A proline sits in a loop at the centre of this site, with a tyrosine next door and helices close by. The target is a DUF4259 domain-containing protein from Corynebacterium, and our binder is a nanobody. All structures and outcomes here are computed from modelled interfaces, and none is measured in the laboratory.

Here is the target: MGAWDIEVLNADINEDFLDELSSLEGEDLVEGVVDAIMLVAKGNATSDEEESNGECAATIASIWAGAPYSASDAIDNYPFIVDPGYDIPEEEFEKMAEPAADILENADTELDLEGYIEVLS

And here is the starting nanobody: EVQLVESGGGVVQPGGSLRLSCAASGFTFSSKNMSWVRQAPGKGPEWVSWITQFRDKEFYADSVKGRFTISRDNSKNTLYLQMNSLRPEDTALYYCATDGIIDGKFKSSSQGTLVTVSS

Modelled complex:
């Protein structure tokens, strides 16, 4: 559980994505996360960056759903990862839950992602 | 000020049961994920169980699945851990926590409650 979130949230390839999200609030922030997830889940990602951003966004969705997370520079720099500052309606969250789980199930890693996937189901 | 106070630990024989409690104050209890973590002598912290605020779901480490049950009572600001079929390897200091704590960055003012399982 801990190594994956440290690696994906602190990866340089996701930095511009996280910076972009940090400029958003409330529903717009959630929509930005949903968009990154859907791009990958629907098979529409066109770059390694977009694929990685989708994995990052799926991990954020898991943390919002209650997955445990590691202390790291990413959490300190991007507090929205643990608290979006917006009470996400359950029906809104449900739109991204299964797509996010699919991304994590198919991630190219040897790390155990079960805890992140389980909170999404 | 966030405060978490654990109780209910003690010495039991293998196969015994204990119920741990965690009294919470200083925050809106119902709005937080809550977890139980344990630390055995000479080992790092280990995640035992957590309960989410969102969707109110319960999760367990493989080592305790089927034996431990996490629950919460929001009217009493209290988190519980029912531990059944205890084994010597469950011997540890048990704490509760809000939010994530995998790497020991632990926002708890608590000292934990000691559970000793010994024949």
């Amino acid at each position: 559980m801990g190594a994956w979130d440290i690696e994906v949230l602190n990866a340089d390839i996701n930095e511009d994505f996280l910076d972009e999200l940090s400029s958003l609030e409330g529903e717009d922030l959630v929509e930005g996360v949903v968009d990154a997830i859907m791009l990958v889940a629907k098979g529409n990602a066109t770059s390694d960056e977009e694929e990685s951003n989708g994995e990052c966004a799926a991990t954020i969705a898991s943390i919002w759903a209650g997955a445990p997370y590691s202390a790291s520079d990413a959490i300190d720099n991007y507090p929205f990862i643990v608290d979006p500052g917006y009470d996400i309606p359950e029906e809104e969250f449900e739109k991204m839950a299964e797509p996010a789980a699919d991304i994590l199930e198919n991630a190219d890693t040897e790390l155990d992602l079960e805890g992140y996937i389980e909170v999404l189901s | 000020e966030v405060q978490l106070v654990e109780s209910g630990g003690g010495v039991v024989q293998p196969g015994g049961s204990l119920r741990l409690s965690c009294a919470a104050s200083g925050f809106t209890f119902s709005s937080k994920n809550m977890s139980w973590v344990r630390q055995a002598p000479g080992k790092g912290p280990e995640w035992v169980s957590w309960i989410t605020q969102f969707r109110d779901k319960e999760f367990y480490a493989d080592s305790v699945k089927g034996r431990f049950t996490i629950s919460r009572d929001n009217s009493k600001n209290t988190l519980y851990l029912q531990m059944n079929s205890l084994r010597p390897e469950d011997t540890a200091l048990y704490y509760c926590a809000t939010d994530g704590i995998i790497d020991g960055k632990f926002k708890s003012s608590s000292q934990g409650t000691l559970v000793t399982v010994s024949s």

We number residues sequentially along each chain. The proline is the target's P68, and the binder's W47, W50 and I102 gather around it, while the binder's D99 rests against the tyrosine, Y69. The nanobody also reaches the helices through F54, R55 and F59. Each trial mutates the best design so far, the template, and is compared with it.

Trial 1 is F54L/I102V, and it ranks worse. In the template, F54 in CDR2 lies against the target's A65, E90 and F93, and I102 in CDR3 meets P68. With both side chains smaller, the nanobody cannot be placed reliably. Lost packing is a plausible reason, but we cannot say at which position.

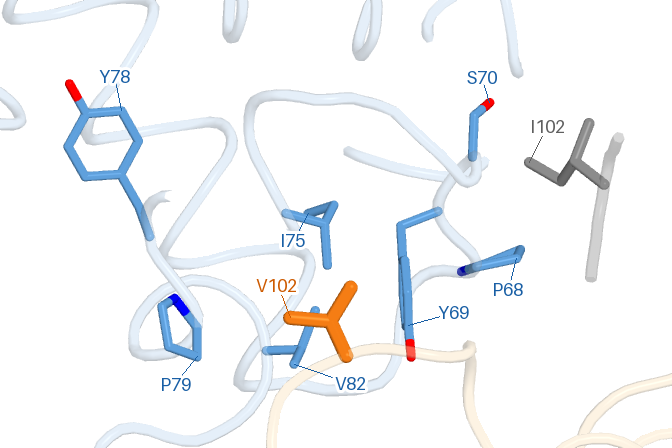
I102V laid onto the template's pose, with the old side chain gray, the new one orange, and target residues including P68, Y69 and S70 blue. Dashes in these pictures mark polar contacts in a single prediction; the discussion ignores those that don't recur across predictions.

In trial 2, F59R makes the nanobody less likely to bind, by the model. F59 leans on E118 and V119 in the target's last helix. Arginine might look like a natural partner for that glutamate, yet no convincing complex forms, which suggests that opposite charge is no substitute for the packing.

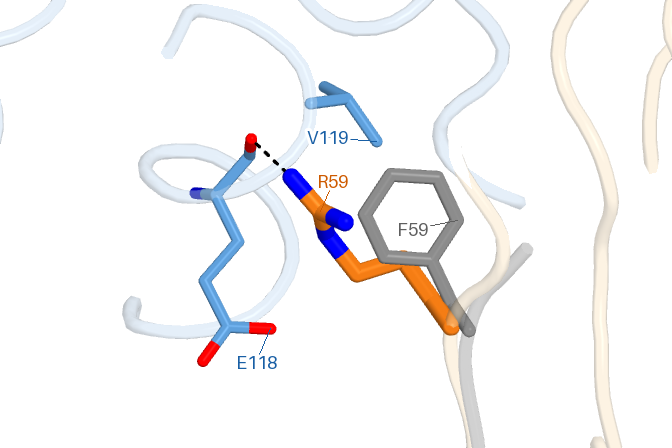
F59R beside the target's E118 and V119.

Trial 3, R55I/K105V, ranks lower. The template's R55 forms a salt bridge with the target's E94 and hydrogen bonds to the backbone of L120 and S121, while K105 touches the target's A71. An isoleucine side chain can make none of those polar bonds, and the variant's position on the target is uncertain.

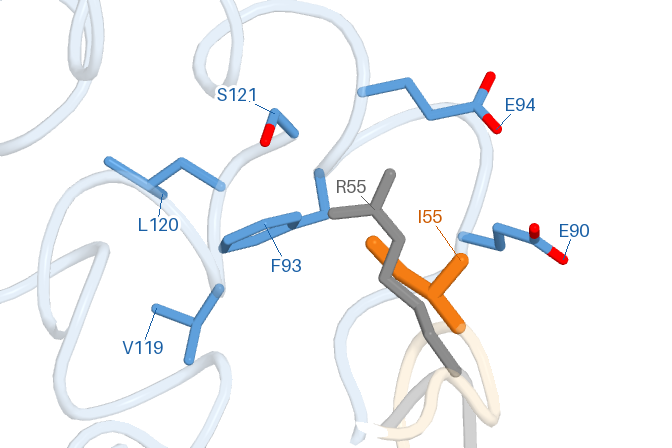
R55I with the target's E94, L120 and S121.

Trial 4 brings F54Y/D103G, which is predicted to be damaging. Tyrosine adds a hydroxyl to the ring beside the target's A65 and F93. D103 has no lasting partner on the target, though glycine could loosen CDR3. With no dependable pose, the contacts cannot separate these possibilities.

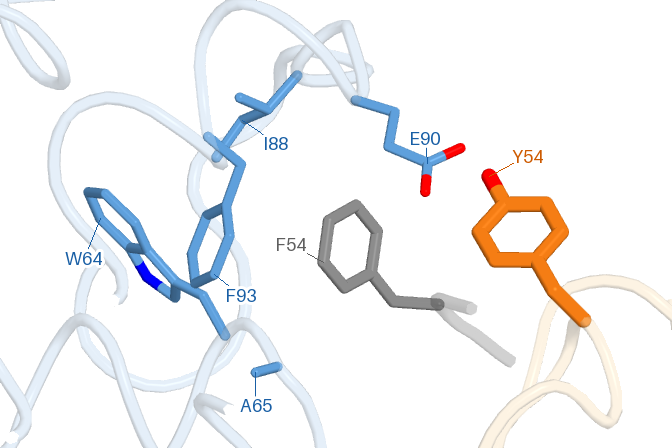
F54Y laid onto the template's pose, near the target's A65, E90 and F93.

With F59Y/I101L, in trial 5, the design ranks worse. These are modest changes: a hydroxyl on the ring facing the target's E118 and V119, and a shifted branch on a residue that only grazes Y69. Even so, the binding mode becomes unclear, and the old contacts offer no firm explanation.

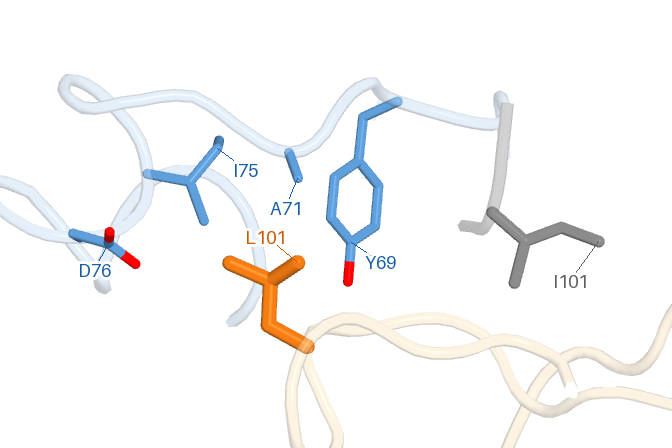
I101L on the template's pose, with the target's Y69 and A71.

Trial 6 combines I102H/D103T, and the model finds binding less likely. Histidine puts a polar ring where isoleucine meets the target's P68, and threonine replaces an aspartate with no stable contact. The nanobody finds no settled position, perhaps because proline's hydrocarbon ring prefers an aliphatic neighbour.

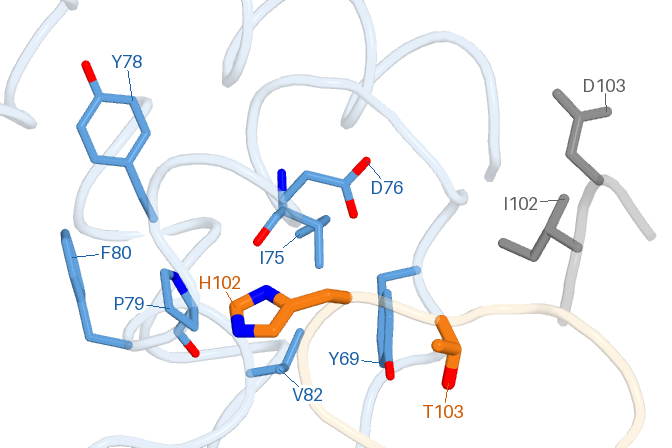
I102H/D103T overlaid on the template's pose, near the target's Y69, I75 and Y78.

Trial 7 is R55L alone, and it ranks lower. Leucine cannot supply the salt bridge to the target's E94 or the hydrogen bonds to its C-terminal backbone, and again no trustworthy pose emerges. Because this mutation stands alone, we can infer that position 55 benefits from a polar side chain.

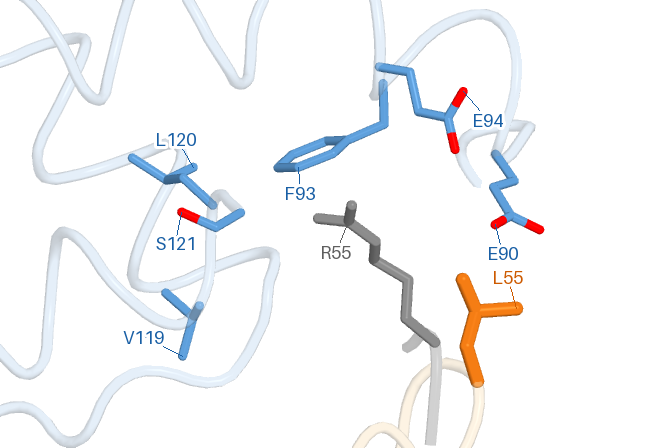
R55L among the target's E90, F93, E94 and S121.

Trial 8, W50V/G100I, ranks far better. W50, at the base of CDR2, contacts the target's M1 and P68 and hydrogen bonds to the backbone of G66, whereas valine only brushes G66. Meanwhile, in CDR3, a glycine that hardly reaches the target becomes an isoleucine covering G66, P68 and Y69, with a hydrogen bond from its own backbone to that of Y69.

Elsewhere, the binder's N33 takes over from T52 against the target's G66 and bonds to the backbone of W64, and the binder's K32 gains a salt bridge with D83. Moving bulk from position 50 to position 100 seems to seat the target's loop better, although this trial cannot divide the credit. Both mutations go into the template.

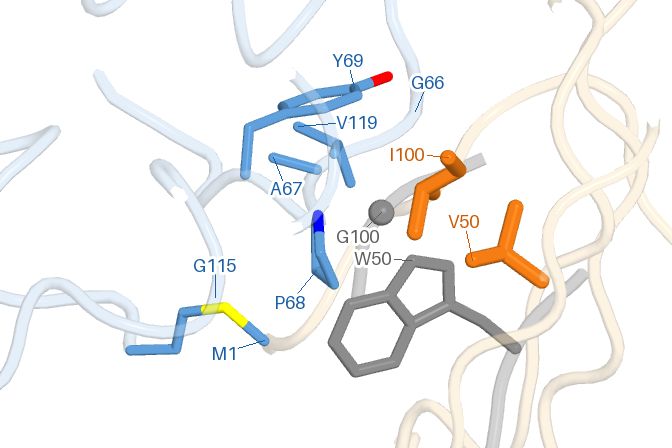
W50V/G100I around the target's M1, G66, P68 and Y69.

In trial 9, Q53W/F54A is predicted to be damaging. W53 keeps the glutamine's hydrogen bond to the target's W64 backbone and adds packing against I88 and F93. But F54, which in this template spans the target's A65, I88, E90 and F93, becomes an alanine reaching only F93. A large ring next door apparently fails to replace the one removed.

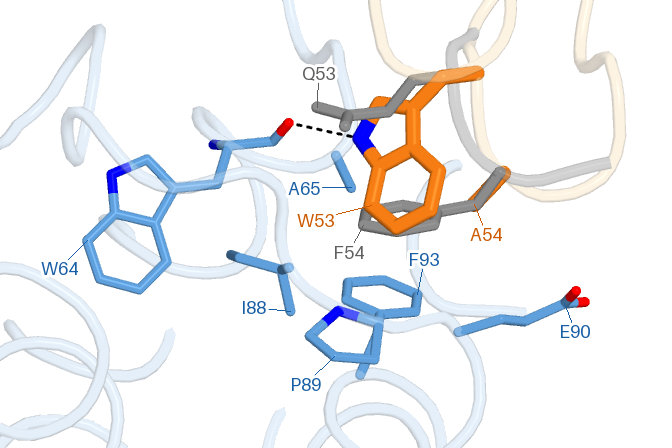
Q53W/F54A facing the target's W64, A65, I88 and F93.

Trial 10, R55H/D103N, is predicted to be tolerated, ranking about level with the template. Histidine trades the salt bridge for hydrogen bonds to the target's E90 and E94, and rests against E90. At 103, contact with the target's A71 fades to a light touch on S70 and A71. Hydrogen bonding may therefore be enough at 55, but with nothing gained, the template stays.

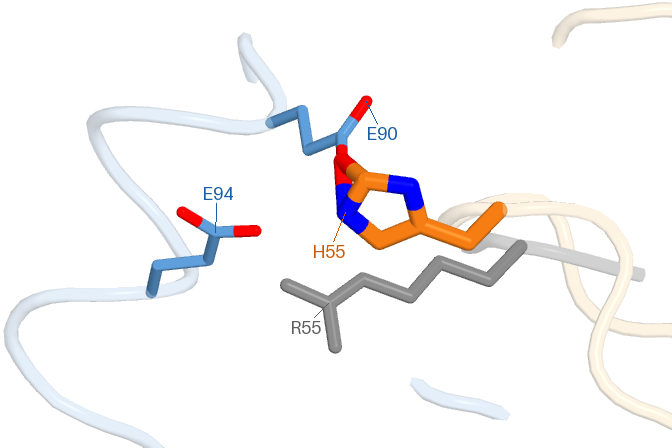
R55H next to the target's E90 and E94.

Trial 11 takes F54L by itself, and the result ranks worse. Leucine holds the target's I88 and F93 but lets go of A65 and E90. The nanobody shifts, and although its R55 finds new contacts, its N33 and Q53 lose their hydrogen bonds to the target's W64 backbone. The phenyl ring may help keep those neighbours in register.

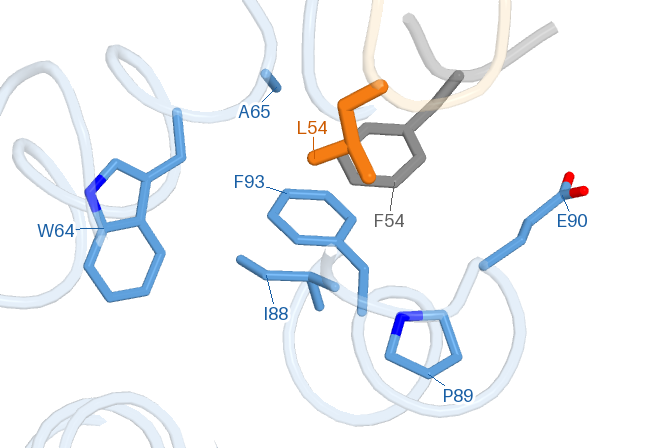
F54L with the target's A65, I88, E90 and F93.

F54I, in trial 12, is also less likely to bind, by the model. Isoleucine reaches the target's W64, I88 and F93, but it too gives up A65 and E90. The binder's Q53 loses its bond to W64, and its N33 and I100 come away from G66. Hydrophobicity alone seems insufficient here, and the breadth of a flat ring probably matters.

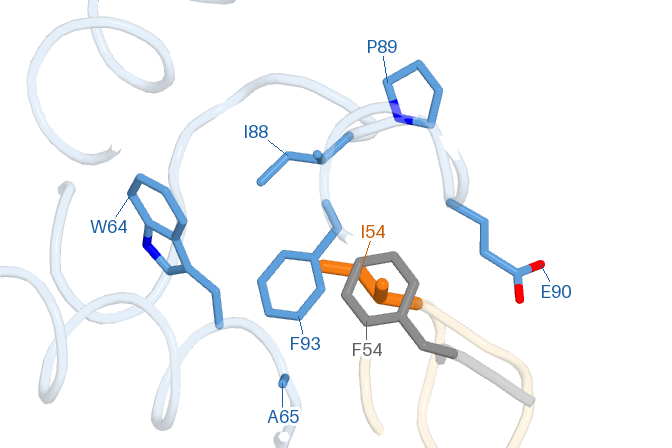
F54I with the target's W64, A65, I88 and F93.

Trial 13 is S31T/F59M, and it ranks higher. Methionine lies against the target's G115, where phenylalanine lay against E118 and V119. Glycine leaves a shallow spot on a helix, which a flexible, nonpolar chain may suit. In CDR1, T31 touches the target's D87 more lightly than serine does, and the neighbouring K32 moves its salt bridge from D83 to D87. Either mutation could be responsible, and we carry both forward.

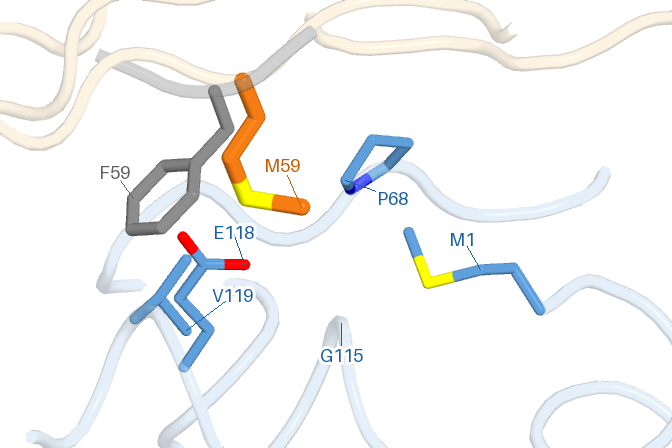
F59M near the target's G115, E118 and V119.

Trial 14, V50W, ranks far worse. Valine scarcely meets the target's G66, yet restoring tryptophan leaves the complex with no well-defined arrangement. The starting design accommodates this ring when position 100 is glycine, so a likely reading is that W50 and I100 compete for room at the target's loop. A residue with little contact can still matter through the space it leaves.

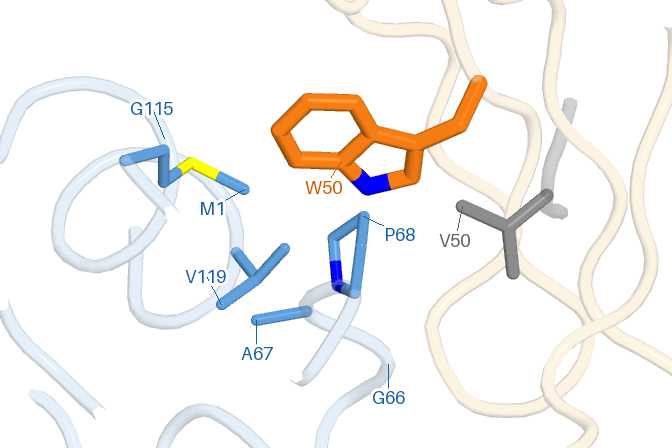
V50W beside the target's M1, G66 and P68.

In trial 15, I100V is predicted to be advantageous. Valine, like isoleucine, sits against the target's G66 and P68 and makes the backbone hydrogen bond with Y69. The difference appears next door, where the binder's D99 gains packing and a hydrogen bond with Y69. Trimming one carbon may let CDR3 settle closer, and V100 joins the template.

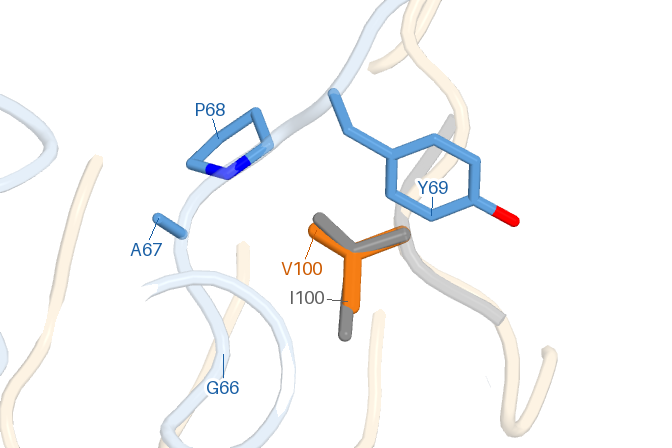
I100V against the target's loop from G66 to Y69.

Trial 16, T31D/M59K, is far less likely to bind, by the model. Aspartate at 31 loses contact with the target's D87, plausibly through repulsion between acids. Lysine leaves G115 for the target's E118 and hydrogen bonds to S121. The whole nanobody shifts: its W47 moves onto the last helix, N33 and Q53 release the target's W64 backbone, and F54 loses I88. The new contacts seem a poor exchange, though neither mutation can be blamed alone.

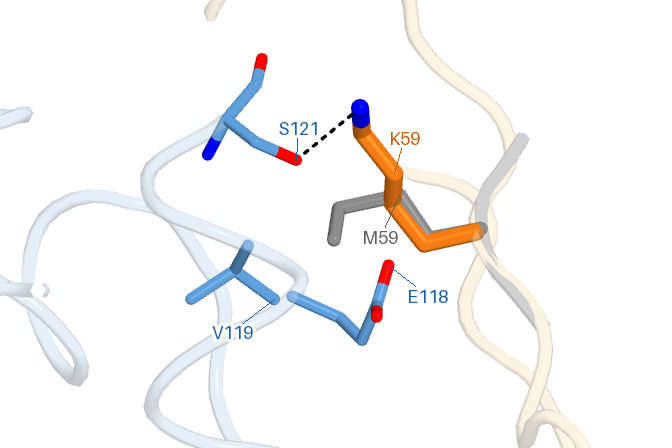
M59K near the target's E118, V119 and S121, with the old binder laid onto the new pose.

For trial 17 we have V50W/I101N, which ranks far lower. Tryptophan again replaces the valine that skims the target's G66, asparagine replaces an isoleucine lying against Y69 and A71, and no credible docking remains. V50W is already strongly unfavorable alone in trial 14, so we learn little about the asparagine.

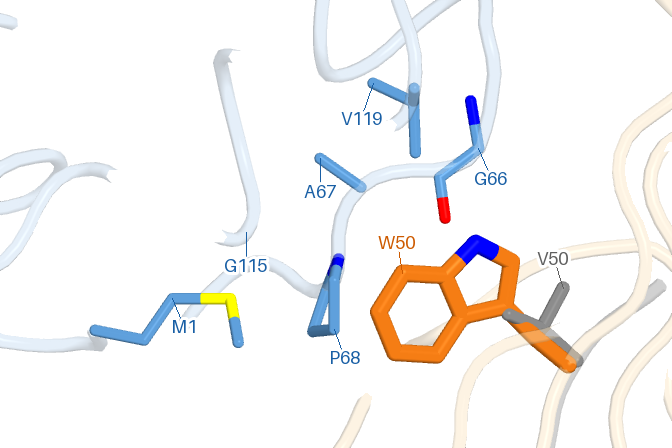
V50W with the target's G66, A67 and P68.

The best design overall is the template from trial 15. It differs from the start by S31T/W50V/F59M/G100V, ranks far better, and has a confidently predicted interface.

Here is its sequence: EVQLVESGGGVVQPGGSLRLSCAASGFTFSTKNMSWVRQAPGKGPEWVSVITQFRDKEMYADSVKGRFTISRDNSKNTLYLQMNSLRPEDTALYYCATDVIIDGKFKSSSQGTLVTVSS

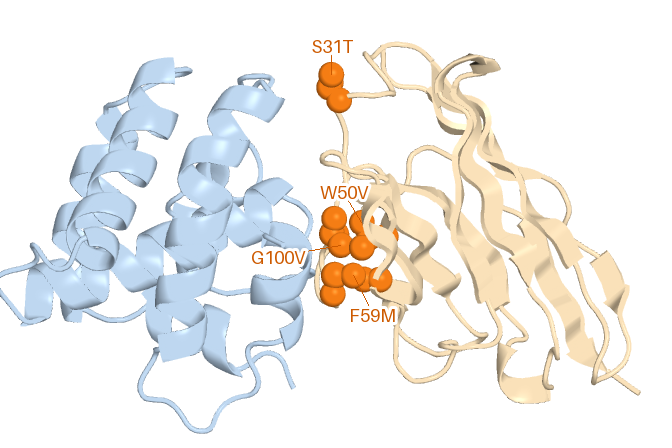
The whole final complex, with the target pale blue, the binder pale orange, and the side chains that differ from the start as orange spheres.

So what does this target want from a binder? The predictions favor a close fit of CDR3 along the target's loop from G66 to A71. A compact, branched hydrophobe suits position 100, with valine ahead of isoleucine, alongside a small residue at 50. The binder's V100 and I102 bond backbone to backbone with the target's Y69, while D99 and I101 lie against that tyrosine and W47 against P68.

Around that core, the predictions favor phenylalanine at 54, spanning the target's A65, I88, E90 and F93, and a hydrogen bond donor at 55, such as arginine or histidine, facing E94. They favor methionine at 59 against the target's G115 together with threonine at 31 by D87, in a pose that keeps the binder's N33 and Q53 on the backbone of W64.

They argue against tryptophan at 50 once position 100 is filled, against aliphatic replacements at 54 or 55, and, less certainly, against an acid at 31. And although this target is rich in acidic residues, neither variant with a positive charge at 59 fares well, so at that position the predictions favor nonpolar packing.